# A nanobody against a ribbon-helix-helix domain protein from *Azospirillum*

The target is a ribbon-helix-helix domain-containing protein from an unclassified *Azospirillum*; the chain used here may be only one domain of it.

Target sequence: MQLERKSYAGASRLADLFSLVSGPILLERTLALTDGQARLSLETSVWEGLDEAARREGRPVAELCGELDASKPSEVDLSTAIRTFVLGYYRKAGSL

Starting nanobody, numbered sequentially along the chain: QVQLQESGGGLVQAGGSLRLSCAASGTDFIARSLGWYRQAPGKERELVASISILGQTNYADSVKGRFTISRDNAKNTVYLQMNSLKPEDTAVYYCAVLRILSSISDVEVGYWGQGTQVTVSS

The two are predicted to dock like this:
Amino acid sequence: MQLERKSYAGASRLADLFSLVSGPILLERTLALTDGQARLSLETSVWEGLDEAARREGRPVAELCGELDASKPSEVDLSTAIRTFVLGYYRKAGSL
Amino acid sequence: QVQLQESGGGLVQAGGSLRLSCAASGTDFIARSLGWYRQAPGKERELVASISILGQTNYADSVKGRFTISRDNAKNTVYLQMNSLKPEDTAVYYCAVLRILSSISDVEVGYWGQGTQVTVSS
């Protein structure tokens, strides 16, 4: 399976191509969580996966991330919890 | 529209075991926190066990060591294994999709199942 955003033949932007060649791109987003705002830097592909999972489940990204934050083990940071969730979500979707 | 369907309830003698199952449609359990509640006659519905998106569990003191919540995300199913059953475990058991708010013990119910009766005879 090709990623829909990455499978367009002409690549949408030259700058996007340069980012892909340079290695993974970290994008910073600010999320409004229950206890305040969190600034997170995650791979563009992780953000894309998170956005799509939230859309499929009809949940705002901030709500989903707040729940992950509230229920993760204390030694696990939120970025790791998000990456773990996204990986698991798409492994299950791929096996269906 | 999220639908939850419990199964596995029934009549069992004290000391016995039952395994409850809850299957879902309209939502993917891998993205949800899940729980089991119970309501005995004349009592309020109470949380029995919960499991977070990432697998952390929480149990009511009354079932500690006897009940185990688990999830099988591939089958879109949550389970409650109930061992060493007692007459006071008699109740209608409800599957629930939860939202965890500030901690694993601070939860809201988003969706309820229909319920399954568990009756433990002495």

Every structure and every outcome below was computed, with binding judged by a model's own score for the interface; nothing was measured in the laboratory.

## 1. p.Leu98Arg

The first template was the starting nanobody itself. Its Leu98, in CDR3, came only marginally within reach of the target's Glu67. The change put a long, positively charged side chain in place of a greasy one.

The variant was a far poorer predicted binder, and the template stayed as it was. The model did not settle on a trustworthy placement, so no new contacts can be read. An arginine might have been expected to suit a nearby glutamate, and the little that Leu98 touched does not explain so large a loss.

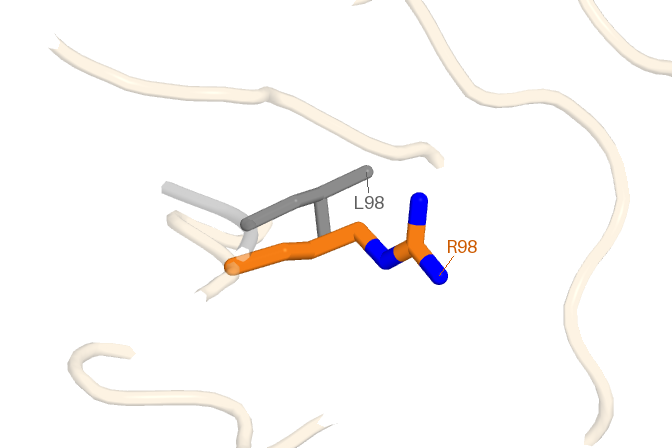
Close-up of p.Leu98Arg, with the old side chain in gray and the new one in orange; target residues are blue in these views, but none is close enough to be drawn here. These views use one predicted model apiece and draw its polar contacts as dashes; the text counts only contacts that most of the models share.

## 2. p.Ile53Met

Ile53 sits in CDR2, where it packed against the target's Glu67, Leu68 and Phe85. Methionine is also hydrophobic, but longer and unbranched.

Predicted binding was essentially unchanged, so the template kept its isoleucine. Met53 still packed on Glu67 and Leu68, and exchanged Phe85 for Leu64. Probably the site accepts either side chain because both are uncharged and hydrophobic.

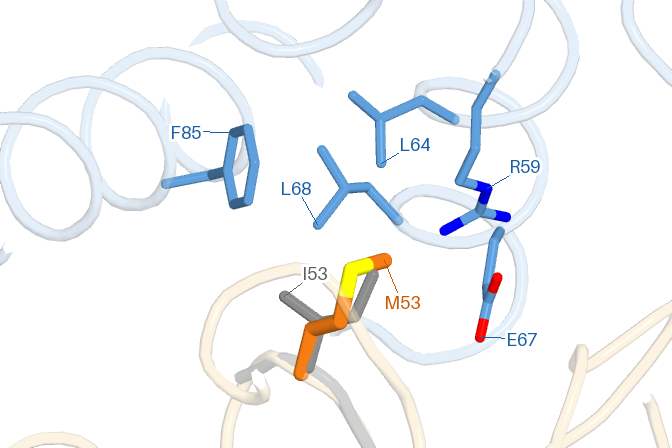
Close-up of p.Ile53Met with the target's Arg59, Leu64, Glu67, Leu68 and Phe85.

## 3. p.Ile53Arg

The same CDR2 residue was changed again, this time to arginine. In the template, Ile53 still lay against the target's Glu67, Leu68 and Phe85, a mostly hydrophobic setting with one acidic residue at hand.

This change is expected to hurt binding badly, and it was not carried forward. The modelled complex was too uncertain to show where Arg53 would go. A likely reason is that a charged side chain is poorly suited to lying against Leu68 and Phe85, whereas the uncharged methionine was tolerated.

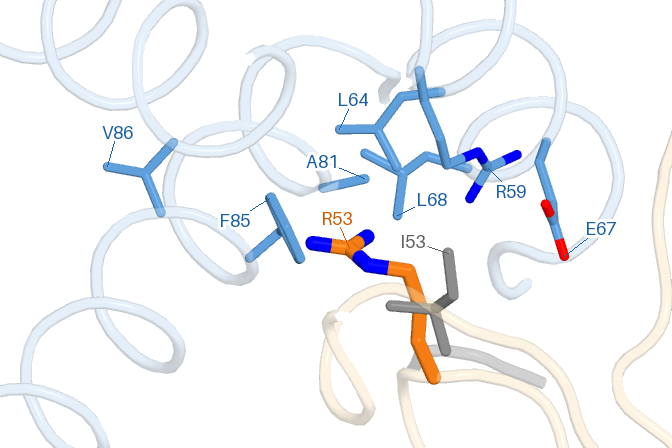
Close-up of p.Ile53Arg, laid onto the template's pose, with the target's Arg59, Leu64, Glu67, Leu68, Ala81, Phe85 and Val86.

## 4. p.Ser102Gly

Ser102, in CDR3, made only slight contact with the target's Ala70. Glycine removed its small polar side chain.

The variant was predicted to bind about as well as the template, which was retained. Gly102 kept the same slight contact with Ala70. Elsewhere, the modelled hydrogen bonds from Thr27 and from the backbone of Asp28 to the target's Glu57 were gone, though without a visible cost. The serine side chain probably contributed little here.

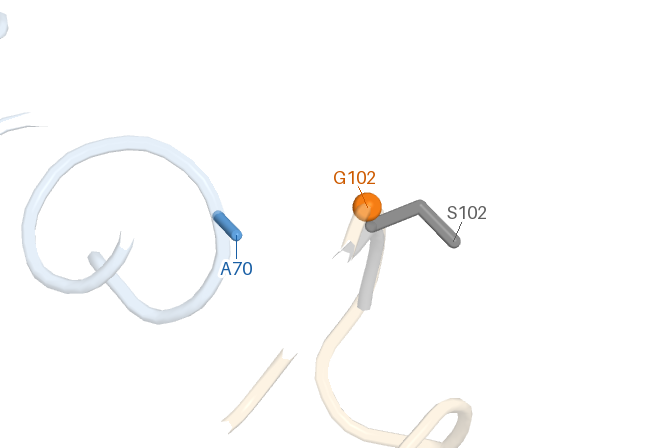
Close-up of p.Ser102Gly with the target's Ala70.

## 5. p.Arg99Lys + p.Leu101Phe

Both changes fell in CDR3. Arg99 packed on the target's Glu63 and formed a salt bridge with it, while Leu101 only grazed Ala70. Lysine preserved the positive charge at 99; phenylalanine brought a bulky aromatic ring to 101.

Together they are predicted to impair binding severely, and neither was kept. No dependable arrangement emerged for either new side chain. Since the two changes were made together, the loss cannot be assigned to one or the other.

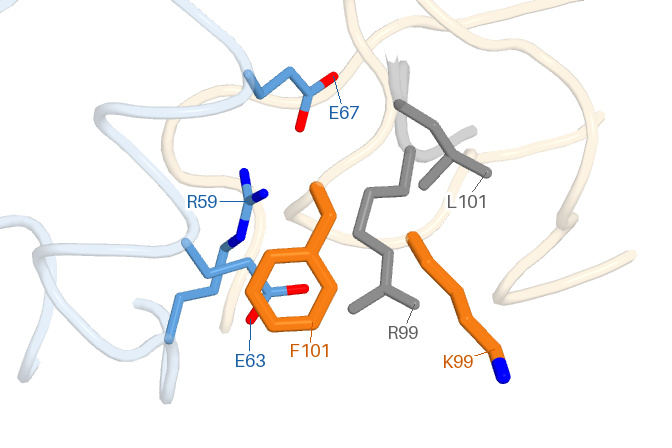
Close-up of p.Arg99Lys + p.Leu101Phe, laid onto the template's pose, with the target's Arg59, Glu63 and Glu67.

## 6. p.Gln56Ser + p.Ile100Gly

Gln56, in CDR2, lightly touched the target's Ser71, Lys72 and Pro73. Ile100, in CDR3, did more: its side chain packed on Glu67, Ala70 and Ser71, and its backbone hydrogen-bonded to Glu67. The changes shortened the first side chain and removed the second.

The modelled interaction became much weaker, and the template was left alone. Its new contacts could not be placed with any confidence. Losing the hydrophobic bulk of Ile100 is a plausible cause, but this pair alone cannot separate it from the change at 56.

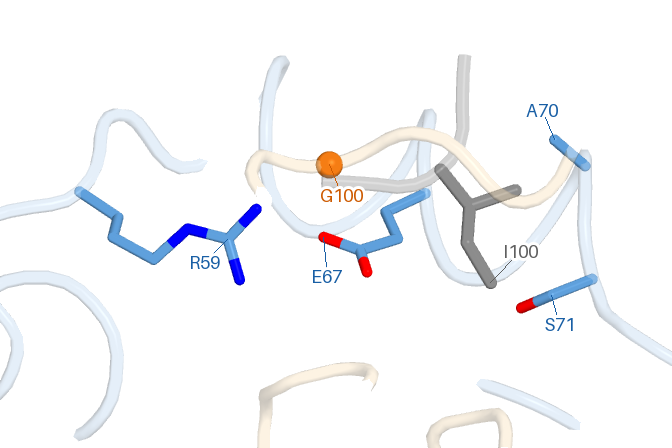
Close-up of the p.Ile100Gly part of this trial, laid onto the template's pose, with the target's Arg59, Glu67, Ala70 and Ser71.

## 7. p.Leu54Ile

Leu54, next to Ile53 in CDR2, packed on the target's Leu68, Lys72 and Ala81. Isoleucine has the same number of atoms and is just as greasy, but branches closer to the backbone.

Even so, the variant is predicted to bind far more weakly, and Leu54 stayed in the template. Ile54 kept only Lys72, losing Leu68 and Ala81. The modelled links from Thr27, Asp28 and Arg32 to the target's Glu57 disappeared too. With size and polarity nearly equal, side-chain shape is the likeliest difference.

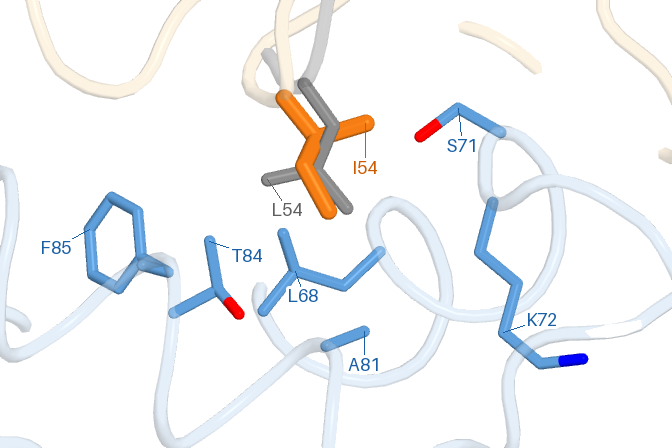
Close-up of p.Leu54Ile with the target's Leu68, Ser71, Lys72, Ala81, Thr84 and Phe85.

## 8. p.Ile30Tyr

Ile30, in CDR1, packed on the target's Gly88, Tyr89 and Lys92. Tyrosine offered an aromatic ring and a hydroxyl group.

The change made no appreciable difference to predicted binding, and isoleucine remained. Tyr30 packed on Phe85, Gly88 and Tyr89, and its side chain hydrogen-bonded to the backbone of Phe85 and Tyr89, but the contact with Lys92 was lost. The new contacts may simply have offset the old one.

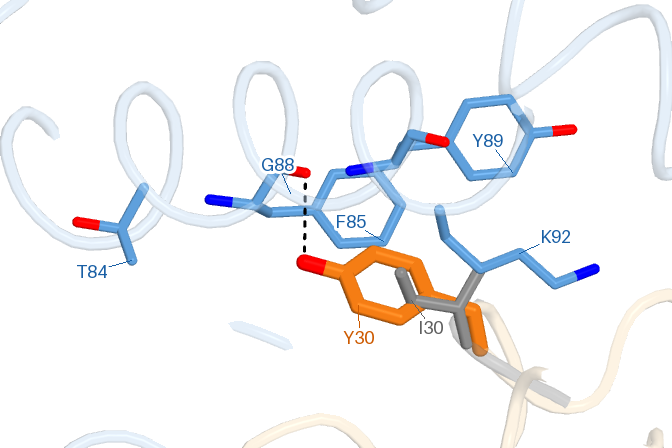
Close-up of p.Ile30Tyr with the target's Thr84, Phe85, Gly88, Tyr89 and Lys92.

## 9. p.Leu101Val + p.Ser102Arg

These neighbors in CDR3 each had only a glancing contact with the target's Ala70. Valine trimmed the hydrophobic side chain at 101, while arginine added length and positive charge at 102.

The pair is a better predicted binder, and both changes entered the template. Val101 and Arg102 each lightly reached Thr34 as well as Ala70. At the same time, the modelled bonds from Thr27, Asp28 and Arg32 to the target's Glu57 were lost. Such modest new contacts do not fully explain the gain, nor do they show which change produced it.

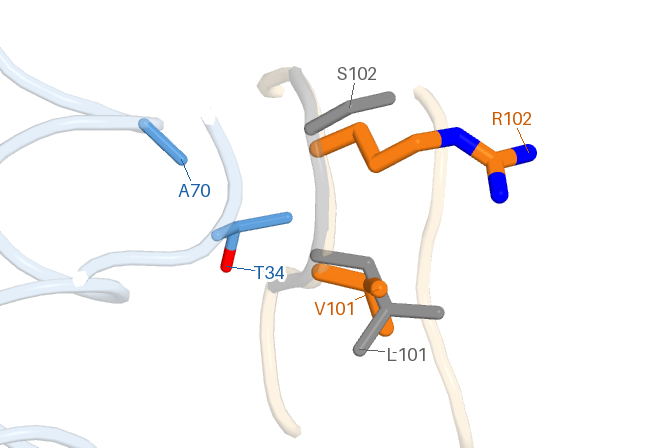
Close-up of p.Leu101Val + p.Ser102Arg with the target's Thr34 and Ala70.

## 10. p.Val101Ala

With Arg102 in place, the template's Val101 was cut back to alanine. The valine had been lightly touching the target's Thr34 and Ala70.

The variant was a poorer predicted binder, so Val101 was retained. Ala101 still brushed Ala70 but no longer reached Thr34. The smaller side chain probably gave up a little useful contact, though the contacts involved were slight to begin with.

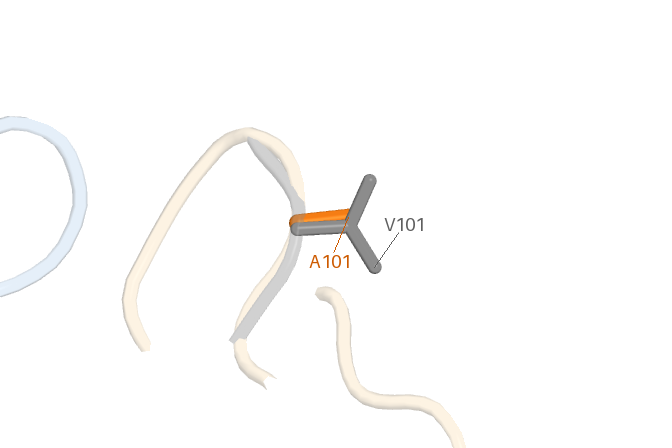
Close-up of p.Val101Ala, with no target residue close enough to be drawn.

## 11. p.Gln56Arg

In the current template, Gln56 of CDR2 packed on the target's Pro73. Arginine made this side chain longer and positively charged.

The change is predicted to weaken binding greatly, and Gln56 was kept. Arg56 packed on Ser71 instead of Pro73. Nearby, Leu54 lost Thr84 and Phe85 while gaining Lys72; farther off, Arg32 gained a salt bridge with Glu57. Placing a positive charge in the neighborhood of the target's Lys72 may well have been unfavorable.

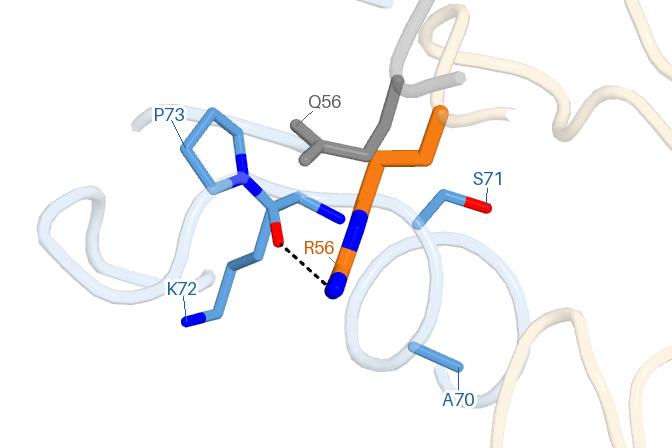
Close-up of p.Gln56Arg with the target's Ala70, Ser71, Lys72 and Pro73.

## 12. p.Asp28Asn

Asp28, in CDR1, stood between opposing influences: it formed a salt bridge with the target's Lys92, but its negative charge also lay close to that of Glu57. Asparagine is nearly the same size and carries no charge.

This change is expected to help, and Asn28 joined the template. It hydrogen-bonded to Glu57, and the side chain of Arg32 gained a hydrogen bond to that residue's backbone. The salt bridge with Lys92 was given up, as was Asn73's packing on it. Relief from repulsion at Glu57 probably outweighed those losses.

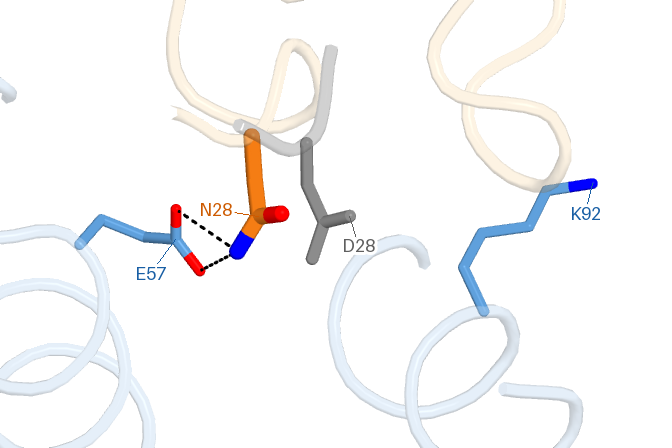
Close-up of p.Asp28Asn with the target's Glu57 and Lys92.

## 13. p.Ser103Leu

Ser103, in CDR3, skimmed the target's Ala70. Leucine replaced this small polar residue with a larger hydrophobic one.

The modelled interaction was far weaker, and the serine stayed. Leu103 gained no new partner, still only skimming Ala70. Meanwhile, Ile100 lost its packing on Ala70 and Ser71, and Leu54 lost Thr84. The added bulk may have disturbed these better-packed neighbors without making up for them.

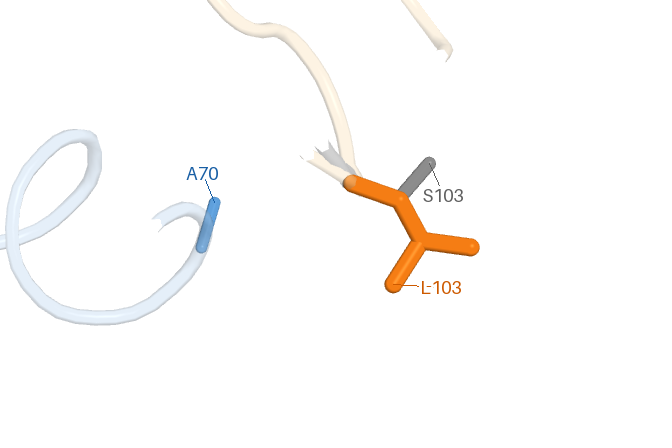
Close-up of p.Ser103Leu with the target's Ala70.

## 14. p.Gln56Tyr

Gln56 was still packing on the target's Pro73 in this template. Tyrosine substituted a broad aromatic ring, larger than glutamine but without arginine's charge.

The variant is predicted to bind more tightly, and Tyr56 was carried forward. It packed on both Lys72 and Pro73. The larger uncharged surface is a reasonable explanation for the improvement, and it is consistent with the poor showing of arginine at the same position.

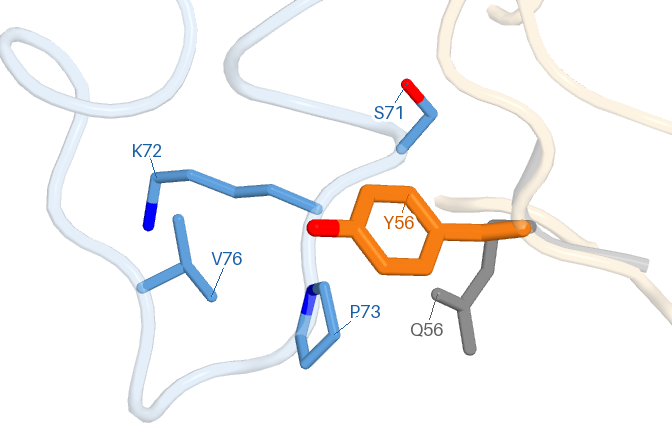
Close-up of p.Gln56Tyr with the target's Ser71, Lys72, Pro73 and Val76.

## 15. p.Ser33Pro + p.Leu54Gly

Ser33, in CDR1, hydrogen-bonded to the target's Glu67. Leu54, in CDR2, packed on Leu68, Ala81, Thr84 and Phe85. Proline took away the serine hydroxyl, and glycine took away the whole leucine side chain.

The double variant was a far poorer predicted binder, and the template did not change. No reliable set of new contacts could be modelled. Losing Leu54's hydrophobic packing probably mattered, but the share due to Ser33 cannot be isolated.

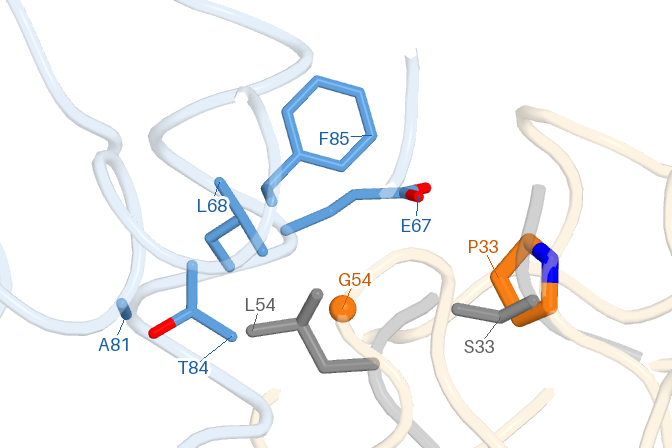
Close-up of p.Ser33Pro + p.Leu54Gly with the target's Glu67, Leu68, Ala81, Thr84 and Phe85.

## 16. p.Ile100Gly

This change had appeared earlier alongside one at Gln56; here it was made alone, with Tyr56 present. Ile100 packed on the target's Glu67, Ala70 and Ser71, with a backbone hydrogen bond to Glu67.

Removing its side chain is predicted to impair binding severely, and Ile100 remained. Gly100 held no lasting contact with the target. A backbone hydrogen bond from Ser33 to Glu67 and packing of Arg102 on Thr34 appeared, while Arg99 lost its packing on Glu63. The missing hydrophobic side chain is the likely reason, and the new contacts evidently did not compensate.

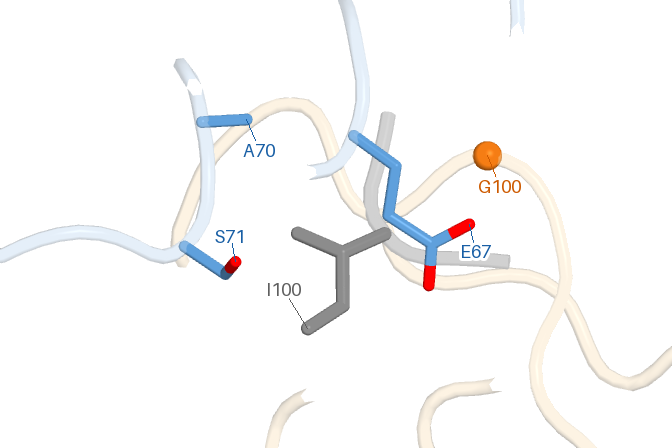
Close-up of p.Ile100Gly with the target's Glu67, Ala70 and Ser71.

## The best design

The best design was the template that emerged from trial 14, carrying p.Asp28Asn, p.Gln56Tyr, p.Leu101Val and p.Ser102Arg. It is a far better predicted binder than the starting nanobody.

Final nanobody sequence: QVQLQESGGGLVQAGGSLRLSCAASGTNFIARSLGWYRQAPGKERELVASISILGYTNYADSVKGRFTISRDNAKNTVYLQMNSLKPEDTAVYYCAVLRIVRSISDVEVGYWGQGTQVTVSS

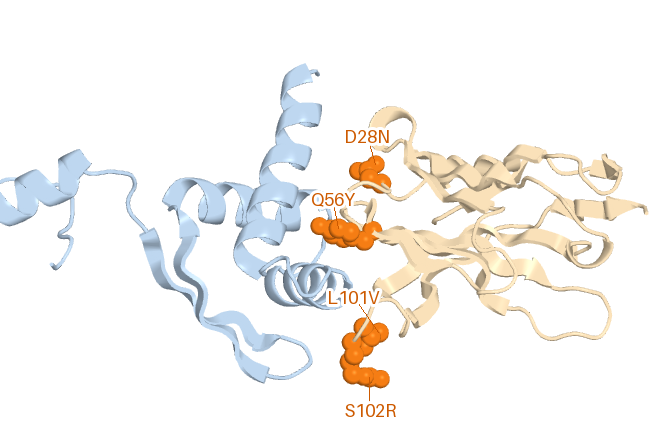
The whole final complex, with the target in pale blue, the nanobody in pale orange and the side chains that differ from the start as orange spheres.

## What this target wants from a binder

The predictions favor a hydrophobic core made by Ile53, Leu54 and Ile100 of the nanobody. Position 53 should stay uncharged and greasy: isoleucine and methionine scored alike, while arginine fared far worse. Position 54 appears to need leucine's particular shape, since even isoleucine was costly against the target's Leu68 and Ala81. Position 100 needs a real side chain; isoleucine fills the site by Glu67, Ala70 and Ser71, and glycine leaves it empty.

Around that core, the demands differ. Near the target's Glu57, a neutral hydrogen-bonding residue such as Asn28 is favored over an acidic one. Beside Lys72 and Pro73, Tyr56 suits the surface better than glutamine, and a positive charge is best avoided. Position 30 is more forgiving, accepting isoleucine or tyrosine.

In the rest of CDR3, valine is favored over alanine at 101 when Arg102 is present, but the separate benefit of Arg102 is unresolved. Ser103 should stay small, and Leu98 is best left alone, although its contacts do not show why. Ser33 and Arg99 make sensible polar contacts with the target's Glu67 and Glu63, respectively. Keeping them is prudent rather than proven, because each was changed only together with another residue.